Client: The target is a DUF5615 family PIN-like protein from Cytophagales: MKLYLDENLSPRFRTCFDSNRFEVFTFQFMGWQGKKNGELLLLLQQEKFRGLITADQLMYSDEQLRRSGLHFFLVRSASDALPDRLSLMNRLNSFLLEHDEKLRQATASKSIVTDGIVSPDLPAGAHLVWIR

The starting nanobody, numbered sequentially along its chain, is: QVQLVETGGGLVQAGGSLRLSCAASGNTFSNYYFGWFRQAPGKQRELVAAILHTGRTMYADSVKGRFTISRDNTKGSVYLQMNSLKPEDTAVYYCAADSTGPNPGDDMYWGRGTQVTVSS

Structure prediction before any mutation:
């Protein structure tokens, strides 16, 4: 499954994901420096990406995600320390593996994966909502 | 560290063919993606073709059906077969190896490039 690691995450996290199940790309490899919001969504759709992994809050509507066929993965860490950020990527990898078959079959989804309570409005752990 | 050396560039007539080669040396990871990029004068560098560690390939729309990327893991080489060349394909072609990851030396590596010139 083809995944894009958003520029607000370190490109060094690319290899934290199962290389047999997921093909993870960065802004460096795609040549997409500074691509954001609507422009990024168009590029992801054109290049047949199935997932966007980002630390930025959701800025796409359910209809935009459905039309693009995109799974949105919001990741938030309570800590900026590198070991904690790597642990969060490993948690996301486990979450992706758990849901791999359903993600491949579904049109779109929204997920939030955290390593704890990050803010009052974000649940701890991992949460997934399917978009029909 | 990965060192990349491109060969096979040159001058060719429109409709002709060239084969670019990229010799990769040094440490390698099973997760390496290889890509051919090109940059024409006054333009941004663009991804032309990629080959993943799984052997899966990707192509820019402008070259799809004309260009073929391949890799030989035994020789540590990556190739770009360019057929039906057009003047618009004129550029410096760069081989790249993406080993980006959490460890020191896990970087994106670039060759120096090879010139391809397609005359009408």
């Amino acid at each position: 499954m083809k995944l894009y690691l958003d520029e607000n995450l370190s490109p060094r996290f690319r290899t934290c994901f199962d290389s047999n199940r997921f093909e993870v790309f960065t802004f460096q490899f795609m040549g997409w420096q500074g691509k954001k919001n609507g422009e990024l969504l168009l590029l992801l759709q054109q290049e047949k990406f199935r997932g966007l992994i980002t630390a930025d809050q959701l800025m796409y509507s359910d209809e935009q995600l459905r039309r693009s066929g995109l799974h949105f993965f919001l990741v938030r860490s309570a800590s900026d320390a590198l070991p904690d950020r790597l642990s969060l990527m490993n948690r996301l990898n486990s979450f992706l593996l758990e849901h791999d078959e359903k993600l491949r079959q579904a049109t779109a989804s929204k997920s939030i994966v955290t390593d704890g309570i990050v803010s009052p409005d974000l649940p701890a752990g991992a949460h997934l909502v399917w978009i029909r | 560290q990965v060192q990349l050396v491109e060969t096979g560039g040159g001058l060719v007539q429109a409709g002709g063919s060239l084969r670019l080669s990229c010799a990769a040396s040094g440490n390698t990871f099973s997760n390496y993606y290889f890509g051919w990029f090109r940059q024409a004068p006054g333009k941004q560098r663009e991804l032309v073709a990629a080959i993943l560690h799984t052997g899966r390939t990707m192509y820019a729309d402008s070259v799809k059906g004309r260009f073929t990327i391949s890799r030989d893991n035994t020789k540590g080489s990556v190739y770009l077969q360019m057929n039906s060349l057009k003047p618009e394909d004129t550029a410096v072609y760069y081989c790249a190896a993406d080993s980006t990851g959490p460890n020191p030396g896990d970087d994106m590596y670039w060759g120096r490039g090879t010139q391809v010139t397609v005359s009408s």

Consultant: Every structure and binding outcome here is a prediction, with no experimental measurement behind it.

Client: What happens with glutamate in place of the binder's Met58, glutamine in place of Asp98 and valine in place of Thr100?

Consultant: That variant ranks far worse than the start and has no reliable pose. Originally, Met58 in CDR2 touches target Lys2, Phe25 and Met30, while in CDR3 Asp98 forms a salt bridge with target Arg14 and Thr100 touches target Pro11. Neutralizing the bridge or charging a hydrophobic contact could each hurt.

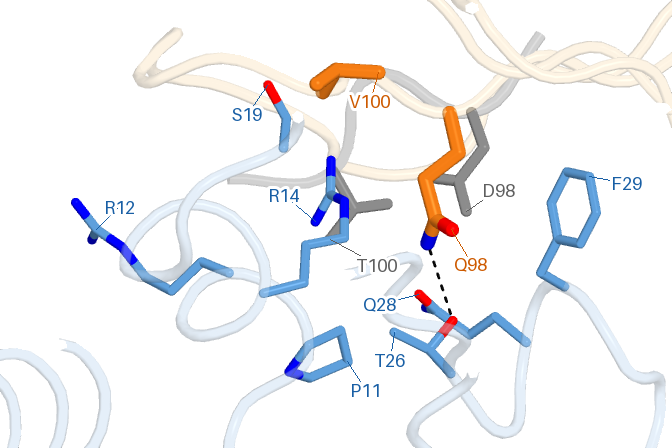
Glutamine in place of Asp98 and valine in place of Thr100 near target Pro11 and Arg14, with old side chains gray, new ones orange and target residues blue. Throughout, dashed lines are the polar contacts of just the one model drawn; the discussion ignores those that don't recur across predictions.

Client: And arginine in place of Tyr33, with tyrosine in place of Asp106?

Consultant: Computed binding goes up, making this the working design. In CDR1, Arg33 keeps the hydrogen bond to target Val24's backbone and the contact with Phe29, despite approaching positively charged Arg14. In CDR3, Tyr106 trades a backbone hydrogen bond with target Arg12 for one with Arg14, and rests against Arg12 and Thr15. That added packing may help.

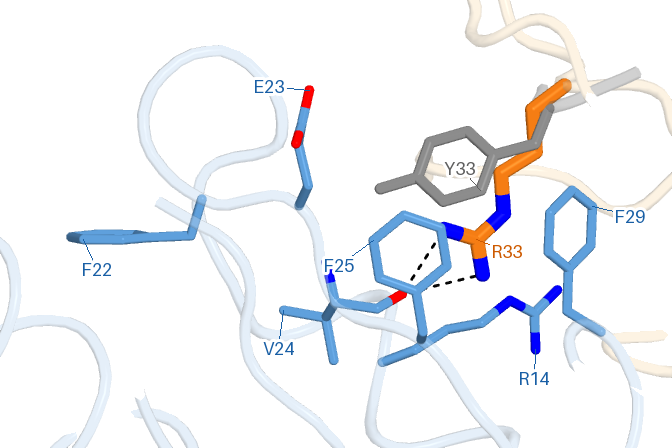
Arginine in place of Tyr33, near target Arg14, Val24 and Phe29.

Client: Leucine in place of Phe34, with tryptophan in place of both Leu52 and Arg56?

Consultant: It is far inferior by the score, and its placement is uncertain. Phe34 in CDR1 only grazes the target, but in CDR2 Leu52 lies against target Glu23 and Phe25, and Arg56 pairs with Glu23. The tryptophans remove that charge pairing and may crowd the surface.

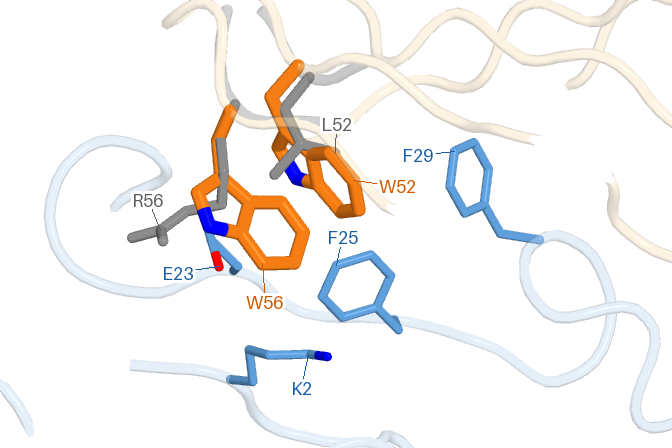
Tryptophan in place of Leu52 and Arg56, overlaid on the earlier pose near target Glu23 and Phe25.

Client: What about leucine in place of both Asp98 and Ser99?

Consultant: Computed binding goes down sharply, leaving no dependable pose. Both CDR3 residues hold target Arg14, Asp98 by a salt bridge and Ser99 by a backbone hydrogen bond. Leucine's lack of charge is a plausible cause.

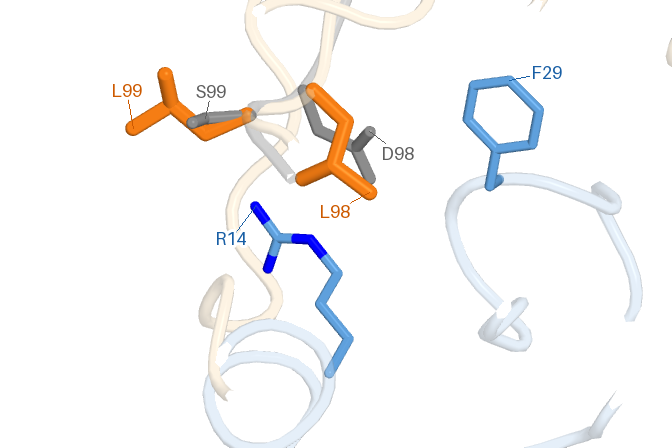
Leucine in place of Asp98 and Ser99, overlaid on the earlier pose near target Arg14 and Phe29.

Client: Asparagine in place of both Thr28 and His53, plus lysine in place of Asp107?

Consultant: This ranks better, and all three carry forward. Position 53 in CDR2 loses its contact with target Ser19, while 28 in CDR1 and 107 in CDR3 have no lasting contact before or after. Those sites don't explain the gain, though Tyr106 now reaches target Pro11 and hydrogen-bonds to Thr26.

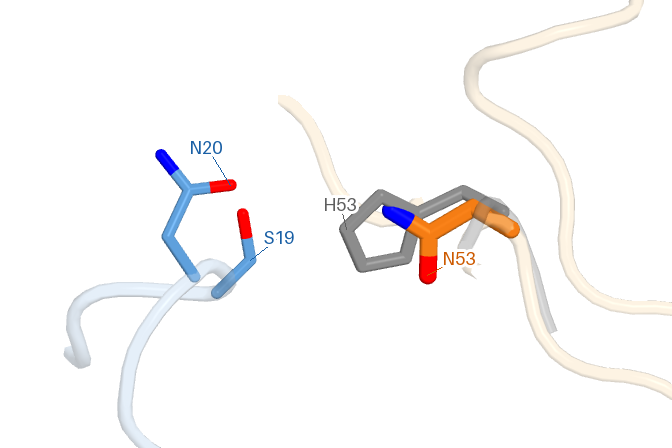
Asparagine in place of His53, near target Ser19 and Asn20.

Client: How about leucine in place of Gly35 and lysine in place of Met108?

Consultant: The variant ranks much worse and cannot be placed reliably. Gly35 in CDR1 makes no consistent contact, but Met108 in CDR3 lies against target Gln28 and Phe29, where a charge may be unwelcome.

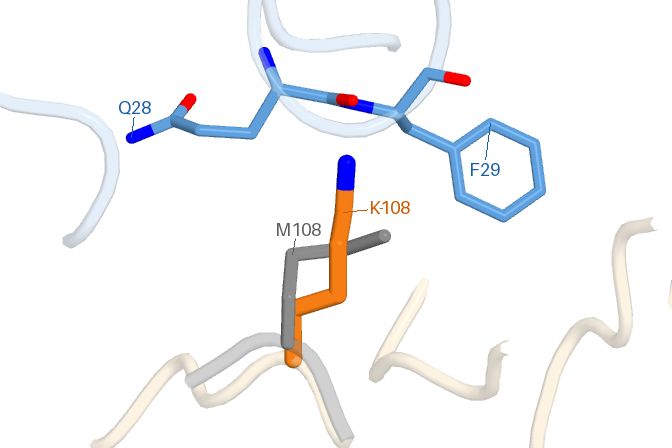
Lysine in place of Met108, overlaid on the earlier pose near target Gln28 and Phe29.

Client: Tyrosine in place of both Phe34 and Leu52?

Consultant: By the score it is greatly inferior, with no trustworthy pose. Phe34 only brushes target Phe29, so its added hydroxyl might disturb the nanobody itself. Alternatively, tyrosine may not fit where Leu52 meets target Glu23 and Phe25.

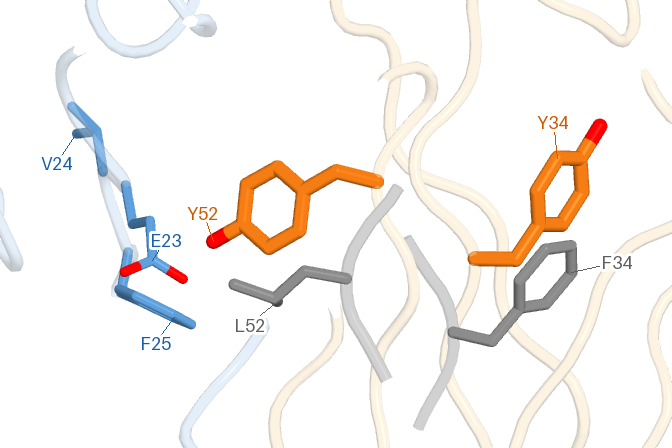
Tyrosine in place of Leu52 and Phe34, with target Glu23, Val24 and Phe25.

Client: Leucine in place of Ala50, phenylalanine in place of Leu52 and glutamate in place of Ser99?

Consultant: Computed binding goes far down, and no clear pose emerges. In CDR2, Ala50 and Leu52 sit against target Phe29 and Phe25 respectively, where larger side chains may clash. Ser99's backbone bond to target Arg14 could also suffer.

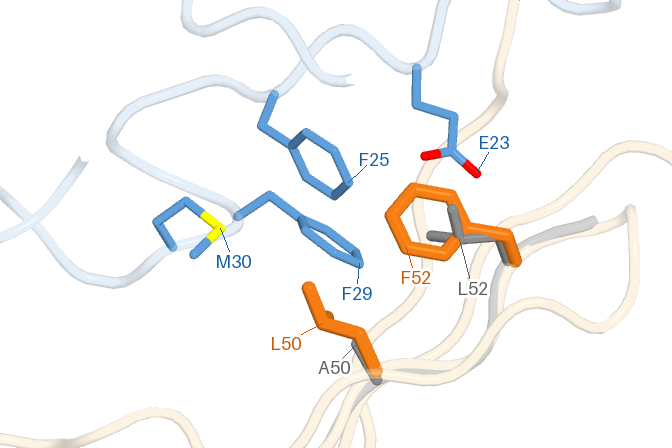
Phenylalanine in place of Leu52 and leucine in place of Ala50, overlaid on the earlier pose near target Phe25 and Phe29.

Client: What of asparagine in place of Arg33, arginine in place of Ser99 and leucine in place of Gly105?

Consultant: It ranks far worse, its pose unresolved. Asparagine may be too short to reach target Val24 as Arg33 does, and Arg99 could repel target Arg14. Gly105 in CDR3 only skims target Arg12.

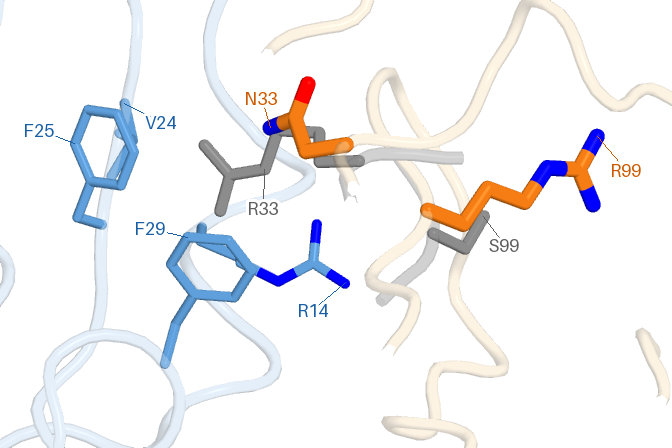
Asparagine in place of Arg33 and arginine in place of Ser99, near target Arg14 and Val24.

Client: Tyrosine in place of Phe34, with glutamine in place of Asp98?

Consultant: This pair is far inferior by the score and lacks a convincing pose. Glutamine cannot reproduce Asp98's salt bridge to target Arg14, although the mutation at 34, marginal to the interface, may also contribute.

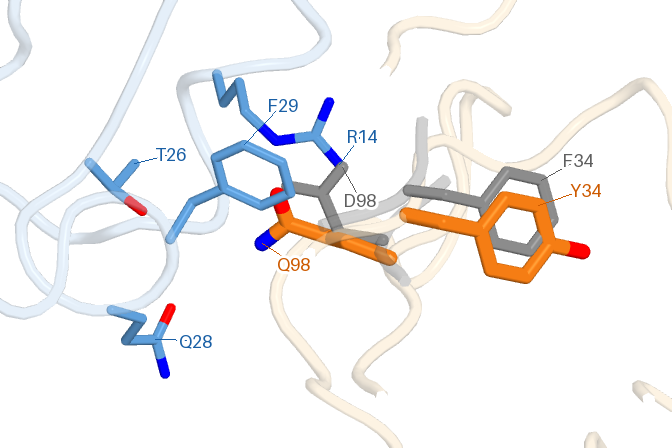
Glutamine in place of Asp98 and tyrosine in place of Phe34, with target Arg14 and Phe29.

Client: And tyrosine in place of both Arg56 and Gly101?

Consultant: Computed binding goes down steeply. Tyr56 gives up the salt bridge to target Glu23, a likely cost, and scarcely reaches Lys2. In CDR3, Tyr101 loses glycine's faint contact with target Thr15. A new bridge from Arg33 to target Glu23 does not compensate.

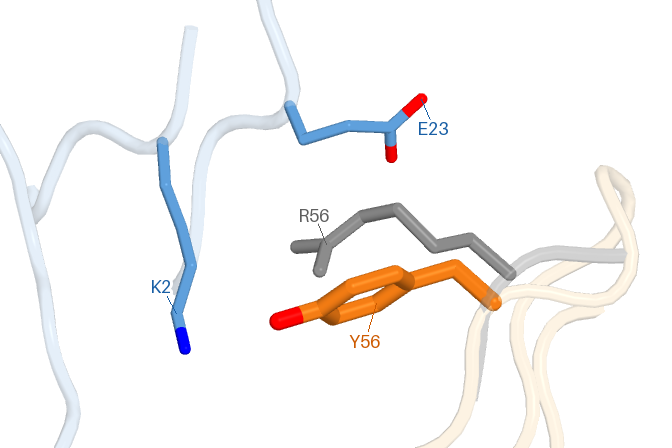
Tyrosine in place of Arg56, near target Lys2 and Glu23.

Client: Tyrosine in place of Arg33 and aspartate in place of Tyr106?

Consultant: Restoring these starting residues ranks much worse. Tyr33 touches target Phe25 and Phe29 but lacks the hydrogen bond to Val24 here. Asp106 loses tyrosine's hold on target Pro11, Arg14, Thr26 and Gln28, suggesting that the ring matters.

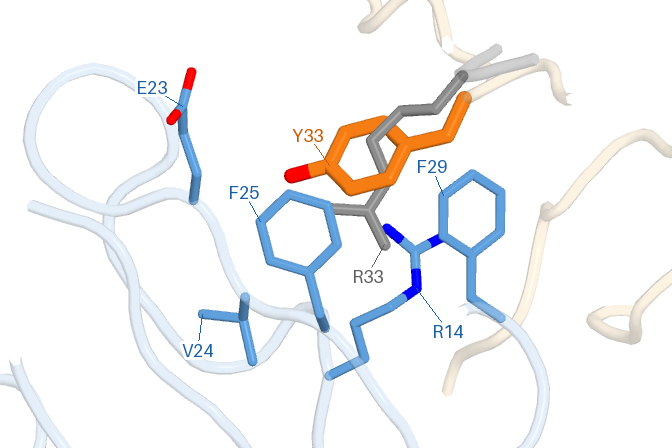
Tyrosine in place of Arg33, near target Val24, Phe25 and Phe29.

Client: Arginine in place of Leu52, with glutamine in place of Pro104?

Consultant: The result is far inferior by the score, without a settled pose. Arginine may be a poor substitute for leucine against target Phe25, even with Glu23 nearby. Pro104 hardly meets target Arg12 but could help shape CDR3.

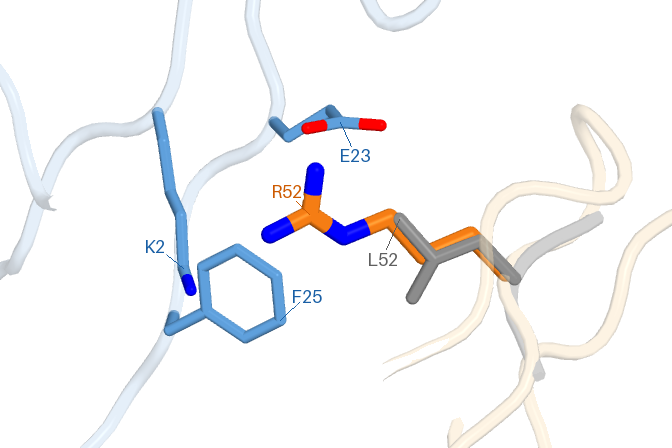
Arginine in place of Leu52, overlaid on the earlier pose near target Glu23 and Phe25.

Client: How about glutamate in place of Asp98 and aspartate in place of Asn103?

Consultant: It is superior by the score and becomes the working design. Glu98 keeps the salt bridge to target Arg14 and the contact with Phe29, and now also lies against Arg14, so its extra length may help. Asp103 in CDR3, like the asparagine, has no stable contact. Thr100 gains target Thr15, while Leu52 loses target Glu23 and Ser99 its bond to target Arg14.

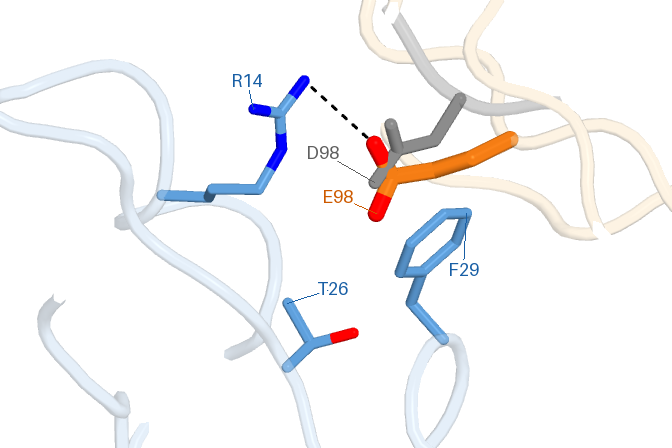
Glutamate in place of Asp98, near target Arg14, Thr26 and Phe29.

Client: Tyrosine in place of Arg33 and phenylalanine in place of Tyr106?

Consultant: Computed binding goes down greatly. Tyr33 keeps the bond to target Val24 but no longer leans on Arg14. Lacking a hydroxyl, Phe106 loses the hydrogen bond to target Thr26 and leaves Pro11 and Gln28, resting on Arg12 and Thr15. Either mutation could be responsible.

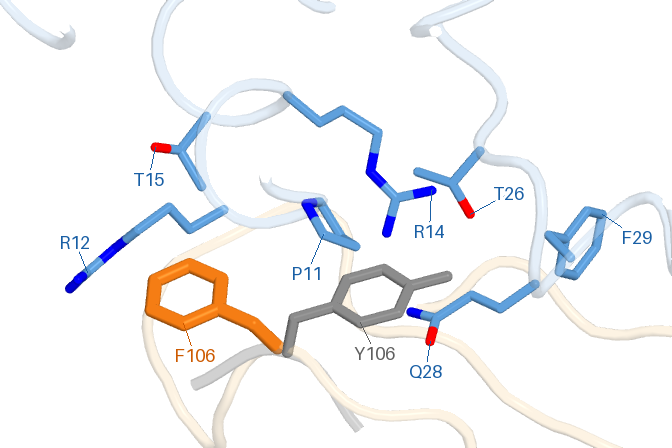
Phenylalanine in place of Tyr106, near target Arg12, Thr15 and Thr26.

Client: Aspartate in place of Arg56 and valine in place of Tyr106?

Consultant: That ranks far worse. Asp56 faces target Glu23 with a like charge instead of a salt bridge. The shorter Val106 retains target Pro11 and Arg12 but misses Thr26 and Gln28. Both losses probably matter.

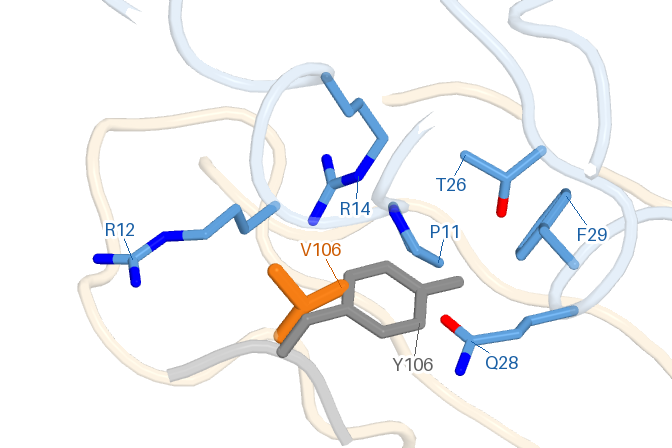
Valine in place of Tyr106, near target Pro11, Arg12 and Thr26.

Client: Which design is best overall?

Consultant: The working design, carrying Asn28, Arg33, Asn53, Glu98, Asp103, Tyr106 and Lys107, ranks far better than the start and has a confidently predicted interface: QVQLVETGGGLVQAGGSLRLSCAASGNNFSNYRFGWFRQAPGKQRELVAAILNTGRTMYADSVKGRFTISRDNTKGSVYLQMNSLKPEDTAVYYCAAESTGPDPGYKMYWGRGTQVTVSS

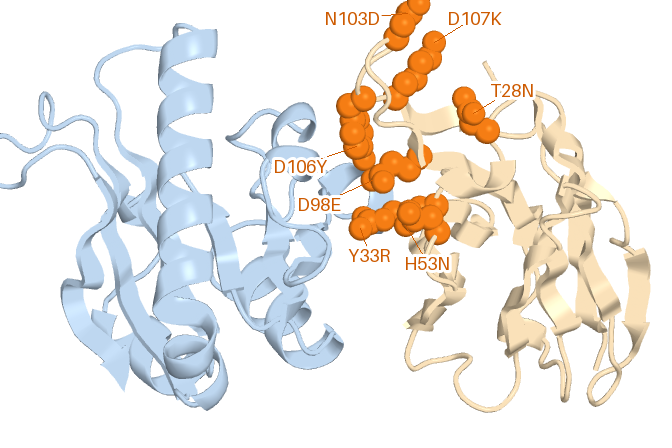
The whole final complex, with the target pale blue, the binder pale orange and side chains that differ from the start as orange spheres.

Client: What does this target want from a binder?

Consultant: The predictions favor an acid at binder position 98 for target Arg14, and arginine at 56 for target Glu23. They also favor Arg33, reaching target Val24's backbone, together with Tyr106, whose ring and hydroxyl suit the patch around target Pro11 and Thr26. The binder's nonpolar Leu47, Ala50, Leu52, Met58 and Met108 cover the target's Phe25, Phe29 and Met30.

Since every variant combines mutations, each individual role is an inference. Still, the predictions argue against breaking either salt bridge, putting charges on the hydrophobic patch, enlarging positions 50 or 52, or giving up tyrosine at 106.